# Nanobody variants against a YCII-related domain-containing protein

The target is a YCII-related domain-containing protein from Actinomycetes.

Target sequence: MYLVQLSFLPSVEGREFPGDVREMLYSSARAEDGLEHVSVSEKPGADPVIGLFLLSPDLAGAERTAALLWGRAAERHPELADHQLFRAEVPLIDDGGDWPGEGV

Starting nanobody: QVQLVESGGGVVQPGRSLRLSCAASGFIDNIVLMGWYRQAPGKQRELVASIFVEYGKANYADSVKGRFTISRDNSKNTMYLQMNSLKPEDTAVYYCATASERRDGSAFSLKWGQGTQVTVSS

Predicted complex (target, then binder):
């Protein structure tokens, strides 16, 4: 299982996601995407991020699937199109332990 | 910062049981997923089991389904892996892992423990 973090281009007004953005992502997922969970992080003073938890055989496949899933959701839901995807990547491992380089 | 401490590893005979524990300390309020990885000598690391904090949904590797059970104790901030019917192929270093939301909301972070050795031999 991989965690892929979606980050977005900055919004001048700190725009929030729609309240049902998780449901929009779940409904836009295909069975082969392996989407297990969507986590949305919106805090005052920070740019929002979305975490996608994907069952995938490799990291590159997970990152590609995450970006394509966002693209499908934004096509289906025009209110998401205001949030332009900047990156879809597995987050860096926090300090204190070097893992031999794979996802969760 | 979240700190992870594994315990419960050891040497056992085939068919026996072990229970691994992972204690999370520090700023643990934002944990989304807890899980166990293992790595045997000369093999790639594999996910063994994971559990989502929100709904308690568990996932298992096919090689451990029906033998291993992941659980969480909210009152102790501890995750467990109950390993029944142990086989020699279960011999590995077992690592606790978390995926968490940073408190400032800026990113997600991944953390691993130091690992605990499990050896299954006759």
């Amino acid at each position: 299982m991989y965690l892929v973090q979606l980050s977005f281009l900055p919004s001048v007004e700190g725009r929030e996601f729609p309240g049902d953005v998780r449901e929009m992502l779940y409904s836009s997922a295909r069975a082969e995407d392996g989407l297990e969970h969507v986590s949305v992080s919106e805090k005052p003073g920070a740019d929002p991020v979305i975490g996608l938890f994907l069952l995938s055989p490799d990291l590159a496949g997970a990152e590609r699937t995450a970006a394509l899933l966002w693209g499908r959701a934004a096509e289906r839901h025009p209110e998401l199109a205001d949030h332009q995807l900047f990156r879809a990547e597995v987050p860096l491992i926090d300090d204190g332990g070097d893992w031999p380089g794979e996802g969760v | 910062q979240v700190q992870l401490v594994e315990s419960g590893g050891g040497v056992v005979q085939p068919g026996r049981s072990l229970r691994l524990s992972c204690a999370a300390s520090g700023f643990i309020d934002n944990i989304v997923l807890m899980g166990w990885y293992r790595q045997a000598p000369g093999k790639q690391r594999e996910l063994v089991a994971s559990i989502f904090v929100e709904y308690g949904k568990a996932n298992y590797a096919d090689s451990v389904k029906g033998r291993f059970t992941i659980s969480r104790d909210n009152s102790k901030n501890t995750m467990y892996l109950q390993m029944n019917s142990l086989k020699p192929e279960d011999t590995a270093v077992y690592y606790c892992a978390t995926a968490s939301e940073r408190r400032d909301g800026s990113a997600f972070s991944l953390k691993w423990g130091q690992g605990t050795q499990v050896t299954v031999s006759s």

Every effect described here rests on a model's scoring of a predicted interface, so both structures and outcomes are computed, not measured.

## The central aromatics and their neighbours

The first mutant changes binder Phe52 to Ile and Phe108 to Thr (numbering is sequential along each chain). Phe52, in CDR2, rests against target Met1, Glu36, His37 and Phe53. Phe108, in CDR3, lies across target strand residues Leu3, Gln5, Ser39, Val49, Ile50 and Gly51, and its backbone hydrogen-bonds to Gln5.

The pair is predicted to be strongly deleterious, and the model cannot place the binder reliably. Losing broad aromatic surfaces is a plausible cause, though this mutant cannot separate the two changes.

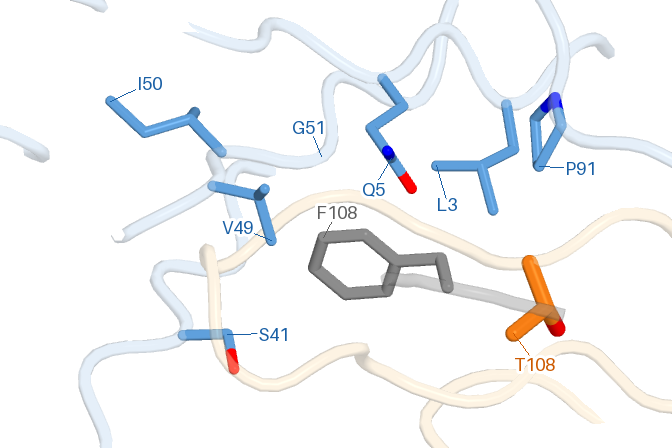
Phe108 to Thr, overlaid on the earlier pose, with the old side chain gray, the new one orange and target residues including Leu3, Gln5 and Val49 blue. Here and below, any dashes link polar atoms that lie close in one sampled model; the description keeps to bonds found in a majority of the models.

Next, binder Asn59 to Tyr is paired with Lys111 to Met. Asn59 only grazes target Met1, Glu36 and Leu55, while Lys111 forms a salt bridge with target Asp94. The predicted effect is neutral, so the start remains the working design. Tyr59 contacts target Met1 and hydrogen-bonds to Glu36, and Met111 lies against Asp94 without the charge pairing. Gains and losses may cancel.

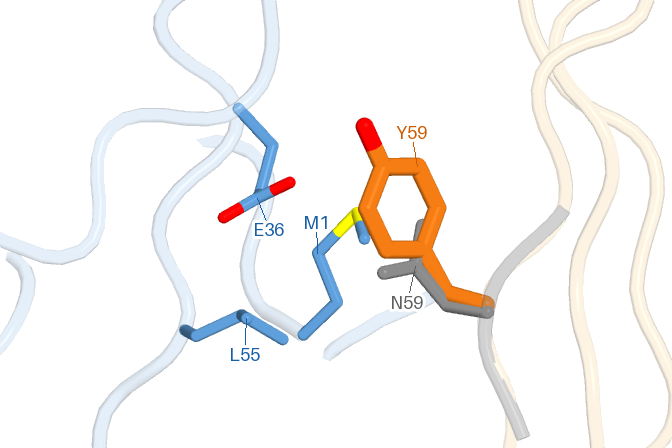
Asn59 to Tyr beside target Met1, Glu36 and Leu55.

Binder Phe52 to Leu removes the ring that meets target Met1, Glu36, His37 and Phe53. The modelled interface deteriorates sharply. No dependable pose emerges, which suggests that hydrophobicity without the flat ring is insufficient here.

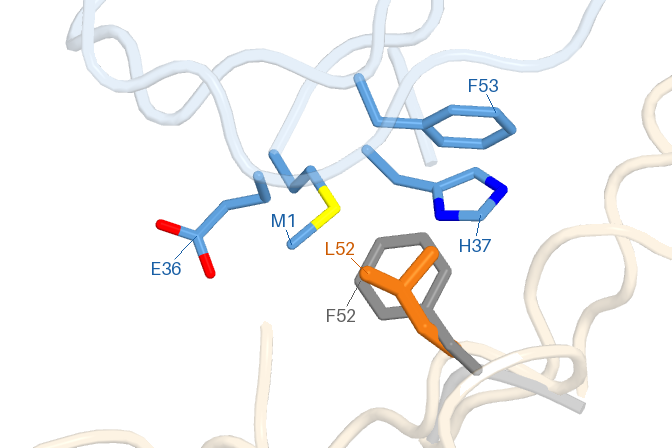
Phe52 to Leu, overlaid on the earlier pose, with target Met1, Glu36, His37 and Phe53.

Binder Phe108 to Tyr adds a hydroxyl to the ring covering target Leu3, Ile50 and Gly51. This is predicted to be severely damaging, and the binder's placement becomes uncertain. The site may lack room or a hydrogen-bond partner for the extra oxygen.

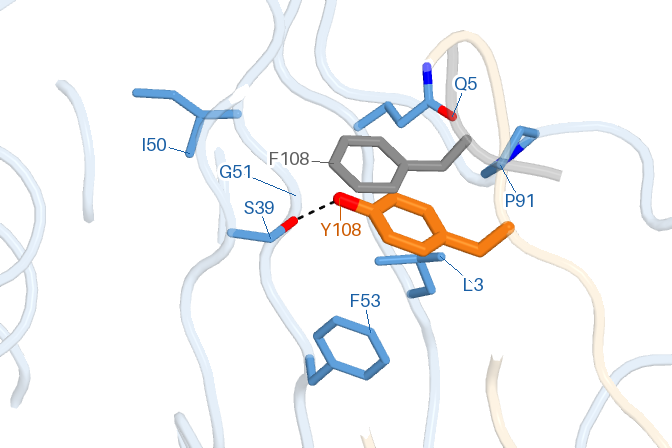
Phe108 to Tyr among target Leu3, Gln5, Ser39, Ile50 and Gly51.

In CDR3, Ala99 to Ser makes a small side chain against target Phe53 polar. The mutant is far inferior by the score. Its contacts cannot be trusted, but burying a hydroxyl on a hydrophobic surface would probably be costly.

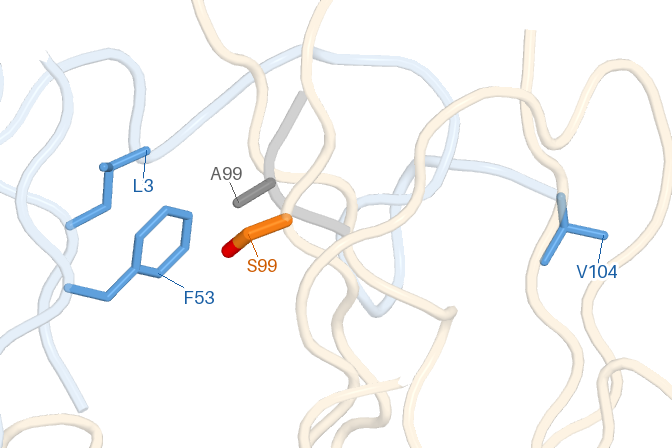
Ala99 to Ser near target Leu3, Phe53 and Val104.

Binder Ala107 to Ile enlarges a residue that brushes target Gln5 and Val49. The prediction is strongly deleterious, with no convincing docked arrangement. A bulky, branched side chain may keep CDR3 from settling against the target strands.

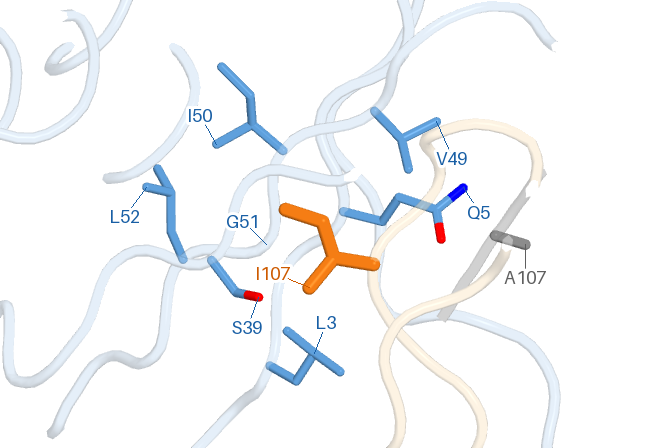
Ala107 to Ile, overlaid on the earlier pose, near target Gln5, Val49 and Ile50.

Binder Phe52 to Tyr puts a hydroxyl on the ring beside target Met1, Glu36, His37 and Phe53. By the score, it falls far below the working design, which is still the start. The pose is again unreliable. Together with the Leu result, this suggests a site that needs both the shape and the nonpolar tip of Phe.

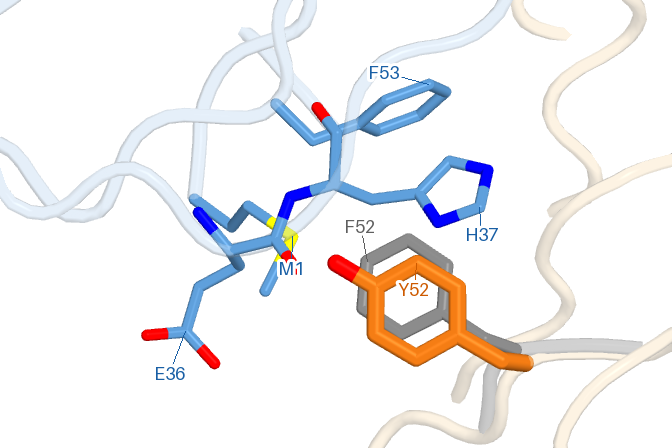
Phe52 to Tyr, overlaid on the earlier pose, with target Met1, Glu36, His37 and Phe53.

Binder Ala107 to Gly deletes the methyl group that skims target Gln5 and Val49. The change is predicted to be beneficial and enters the working design. The Gly107 backbone hydrogen-bonds to target Ser41, which binder Phe108 now also touches. Glycine's small size and conformational freedom probably let the loop fit more closely.

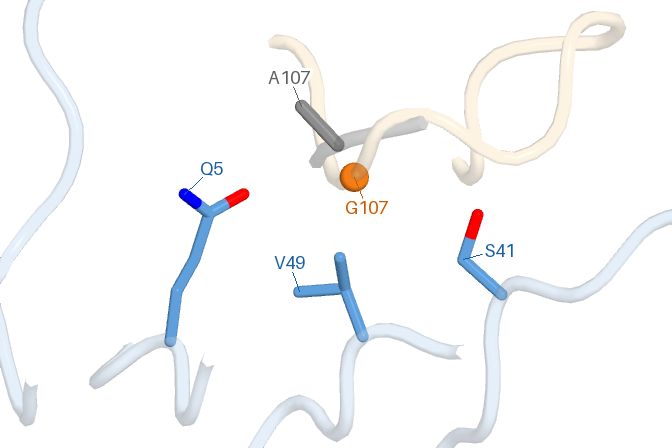
Ala107 to Gly with target Gln5, Ser41 and Val49.

## The polar rim and flanking loops

Binder Arg102 to Gly and Lys111 to His come together. In the working design, Arg102 forms a salt bridge with target Asp94, and Lys111 with target Asp95. The modelled interface deteriorates greatly.

Gly102 has no consistent contact, and His111 hardly reaches Asp95. Hydrogen bonds from binder Glu101, Gly107 and Ser109 also disappear. Losing positive charge beside this acidic loop, or loosening CDR3, could be responsible, but neither change can be singled out.

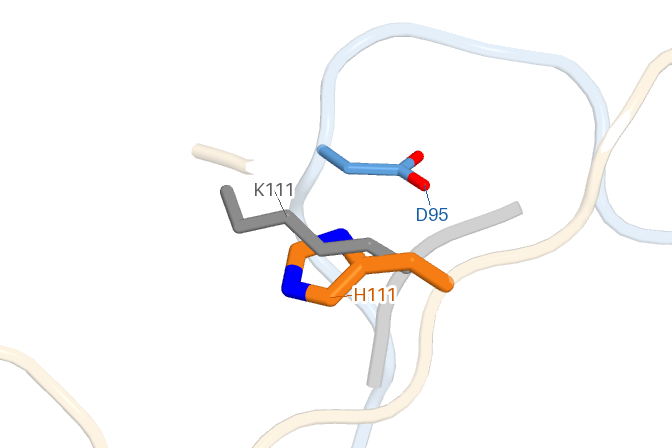
Lys111 to His opposite target Asp95.

Binder Glu101 to Lys reverses the charge of a residue that hydrogen-bonds to target Ser39 and leans on Ser41. It is predicted to be tolerated, without gain, and is not kept. Lys101 retains the Ser41 contact but loses the hydrogen bond, which therefore seems dispensable.

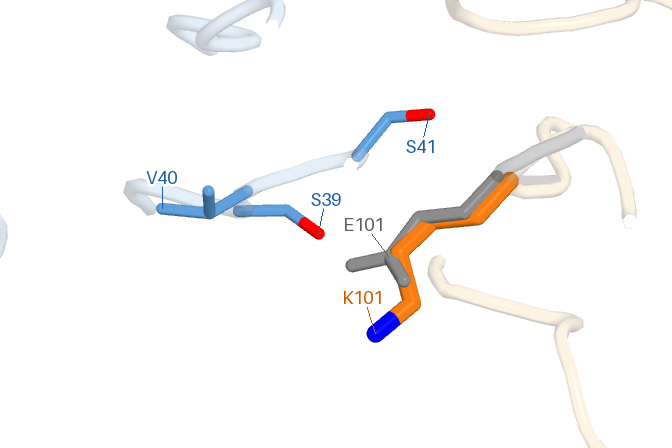
Glu101 to Lys beside target Ser39, Val40 and Ser41.

Another mutant combines Val32 to Trp in CDR1 with Gly105 to Ser in CDR3. Val32 sits against target Phe53, and Gly105 lightly touches target Ser41, Glu42, Lys43, Asp47 and Val49. The combination is predicted to be highly damaging and yields no trustworthy complex. Trp may crowd the interface, or Ser may disturb a turn that needs glycine.

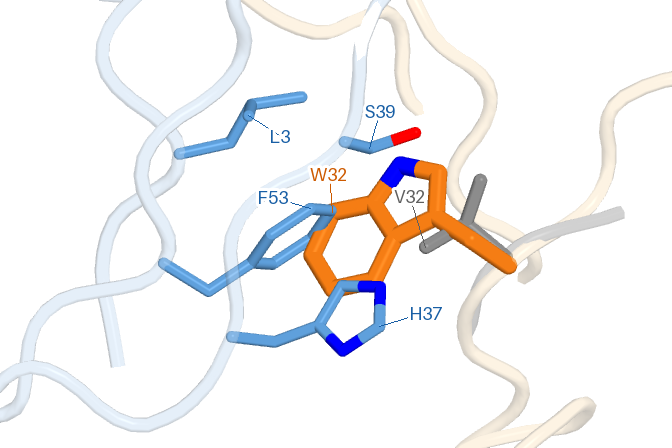
Val32 to Trp, overlaid on the earlier pose, with target Leu3, His37, Ser39 and Phe53.

Binder Asn59 to Ile replaces a polar residue at the fringe of target Met1, Glu36 and Leu55. The score hardly moves, and Asn stays. Ile59 fits against Met1 and Glu36, but binder Gly107 loses its hydrogen bond to target Ser41, perhaps offsetting the added contact.

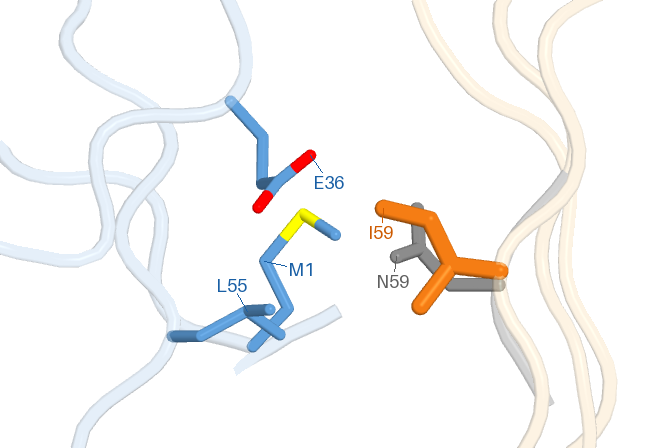
Asn59 to Ile near target Met1, Glu36 and Leu55.

Binder Glu101 to Arg alters the residue that bonds to target Ser39 and touches Ser41. This is predicted to be neutral and is not carried forward. Arg101 preserves both contacts and reaches target Val40 too. These neighbours are uncharged, which may explain why either charge is accepted.

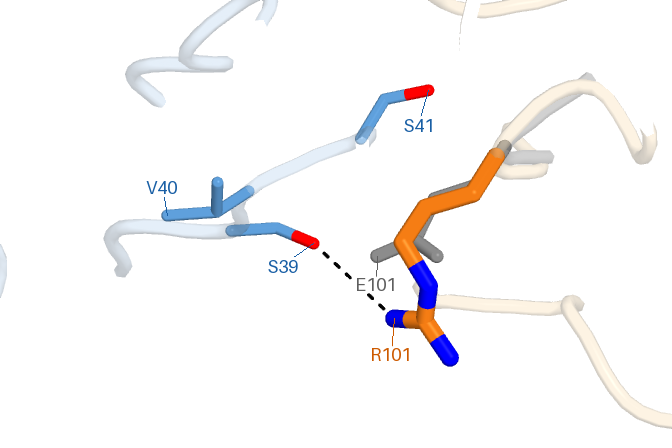
Glu101 to Arg along target Ser39, Val40 and Ser41.

Binder Tyr55 to Thr is then combined with Glu101 to Lys. Tyr55, in CDR2, has no stable target contact, while Glu101 still engages target Ser39 and Ser41. The modelled interface improves, and both changes join the working design.

Thr55 makes no regular contact either, and Lys101 only brushes target Ser39, Val40 and Ser41. Elsewhere, binder Tyr37, Asn59 and Trp112 gain contacts with target Trp99, Met1 and Asp98, respectively. Since Lys101 alone is neutral, Thr55 appears to matter, by itself or in combination, but the local contacts do not explain why.

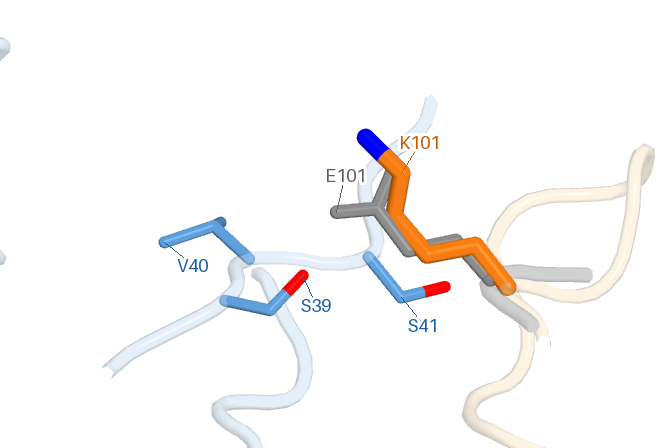
Glu101 to Lys in the double mutant, with target Ser39, Val40 and Ser41.

In CDR1, Asn30 to Gly removes a side chain with no lasting target contact. The mutant is level with the working design by the score and is set aside. Gly30 also stays clear of the target, probably explaining the indifference, although binder Leu47 loses contact with target Met1.

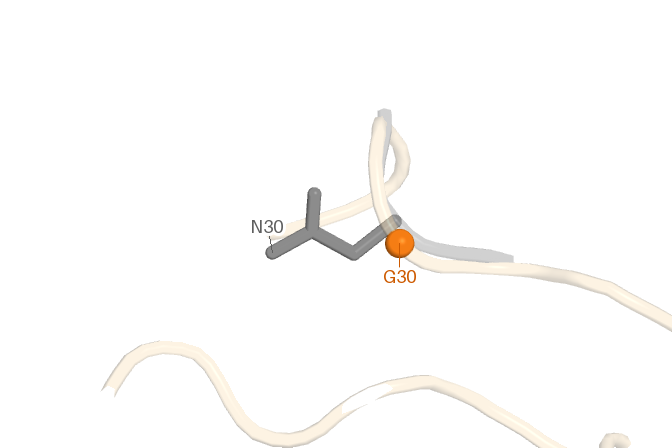
Asn30 to Gly, with no target residue near enough to draw.

Binder Arg102 to Asp reverses the charge in a salt bridge with target Asp94. The predicted effect is neutral, and Arg is retained. Asp102 just grazes target Ser41, and several other contacts vanish, including the hydrogen bond from binder Ser109 to target Asp94. The bridge seems dispensable in this background, where binder Lys111 is still present.

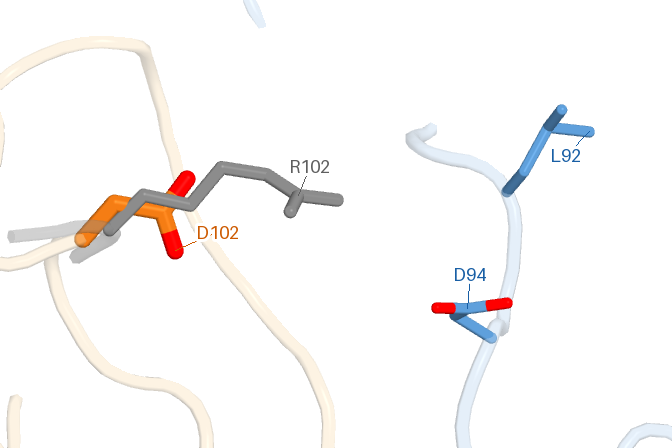
Arg102 to Asp with target Leu92 and Asp94.

## The base and tip of CDR3

Binder Ala99 to Ile enlarges the side chain facing target Phe53. It is predicted to be advantageous and becomes part of the working design. Ile99 keeps that contact and extends to target Leu3, Trp99 and Val104, while several peripheral contacts rearrange. It probably fills a hydrophobic space between the target's strands and its C-terminal loop, which would also account for the poor result with Ser.

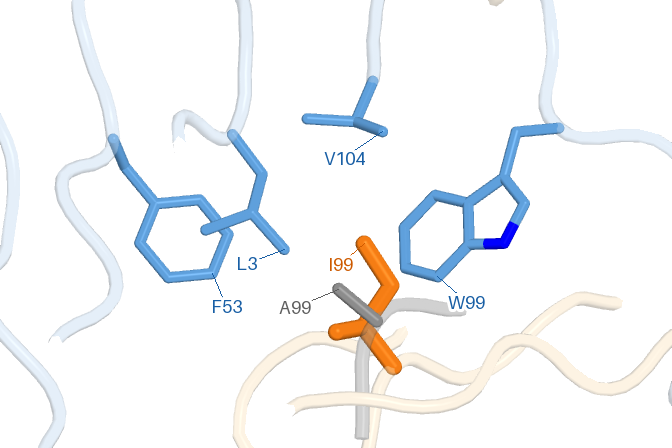
Ala99 to Ile among target Leu3, Phe53, Trp99 and Val104.

Binder Ser106 to Lys lengthens a residue in glancing contact with target Ser41 and Val49. The modelled interface is essentially unchanged, so Ser remains. Lys106 touches the same residues just as lightly, suggesting that it points mostly into solvent.

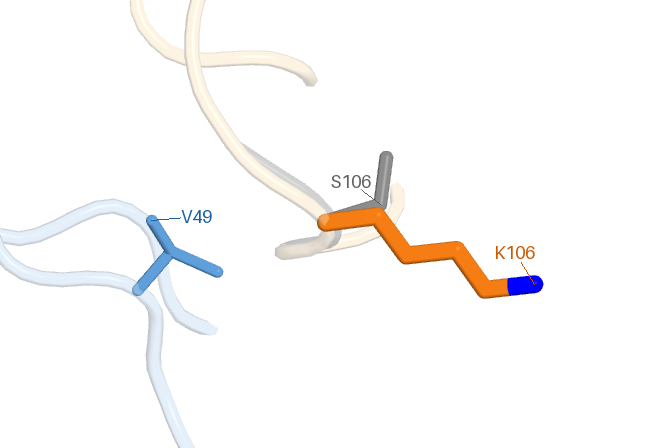
Ser106 to Lys near target Val49.

## The whole interface

The best design carries Tyr55 to Thr, Ala99 to Ile, Glu101 to Lys and Ala107 to Gly. It is far superior to the start by the score, and its interface is predicted with confidence.

Final nanobody: QVQLVESGGGVVQPGRSLRLSCAASGFIDNIVLMGWYRQAPGKQRELVASIFVETGKANYADSVKGRFTISRDNSKNTMYLQMNSLKPEDTAVYYCATISKRRDGSGFSLKWGQGTQVTVSS

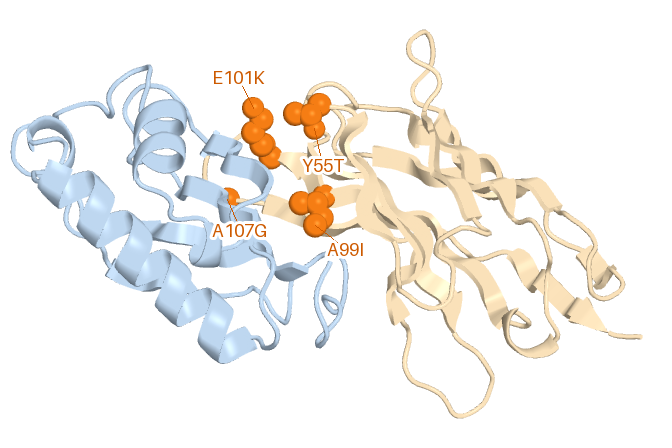
The final complex, with the target pale blue, the binder pale orange and side chains that differ from the start as orange spheres.

The predictions favor a closely fitted hydrophobic core on the target's strands, around Leu3 and Phe53. On the binder, that means Phe at both 52 and 108, a larger aliphatic residue such as Ile at 99, and Gly at 107, whose backbone can reach target Ser41. Thr55 with Lys101 is also favored, for unclear reasons.

Around this core, binder Glu54 and Lys57 pair with target Arg22 and Glu36, though neither is tested by a change. Binder positions 30, 59, 101 and 106 accept the alternatives tried, and extra contacts at 59 or 101 bring no predicted gain in themselves.

The changes to avoid in the binder are hydroxyl groups at 52, 99 or 108, an aliphatic replacement for Phe52, and bulk at 107. The predictions also disfavor combining Trp32 with Ser105, or Gly102 with His111, the pair that removes both salt bridges to the target's acidic loop.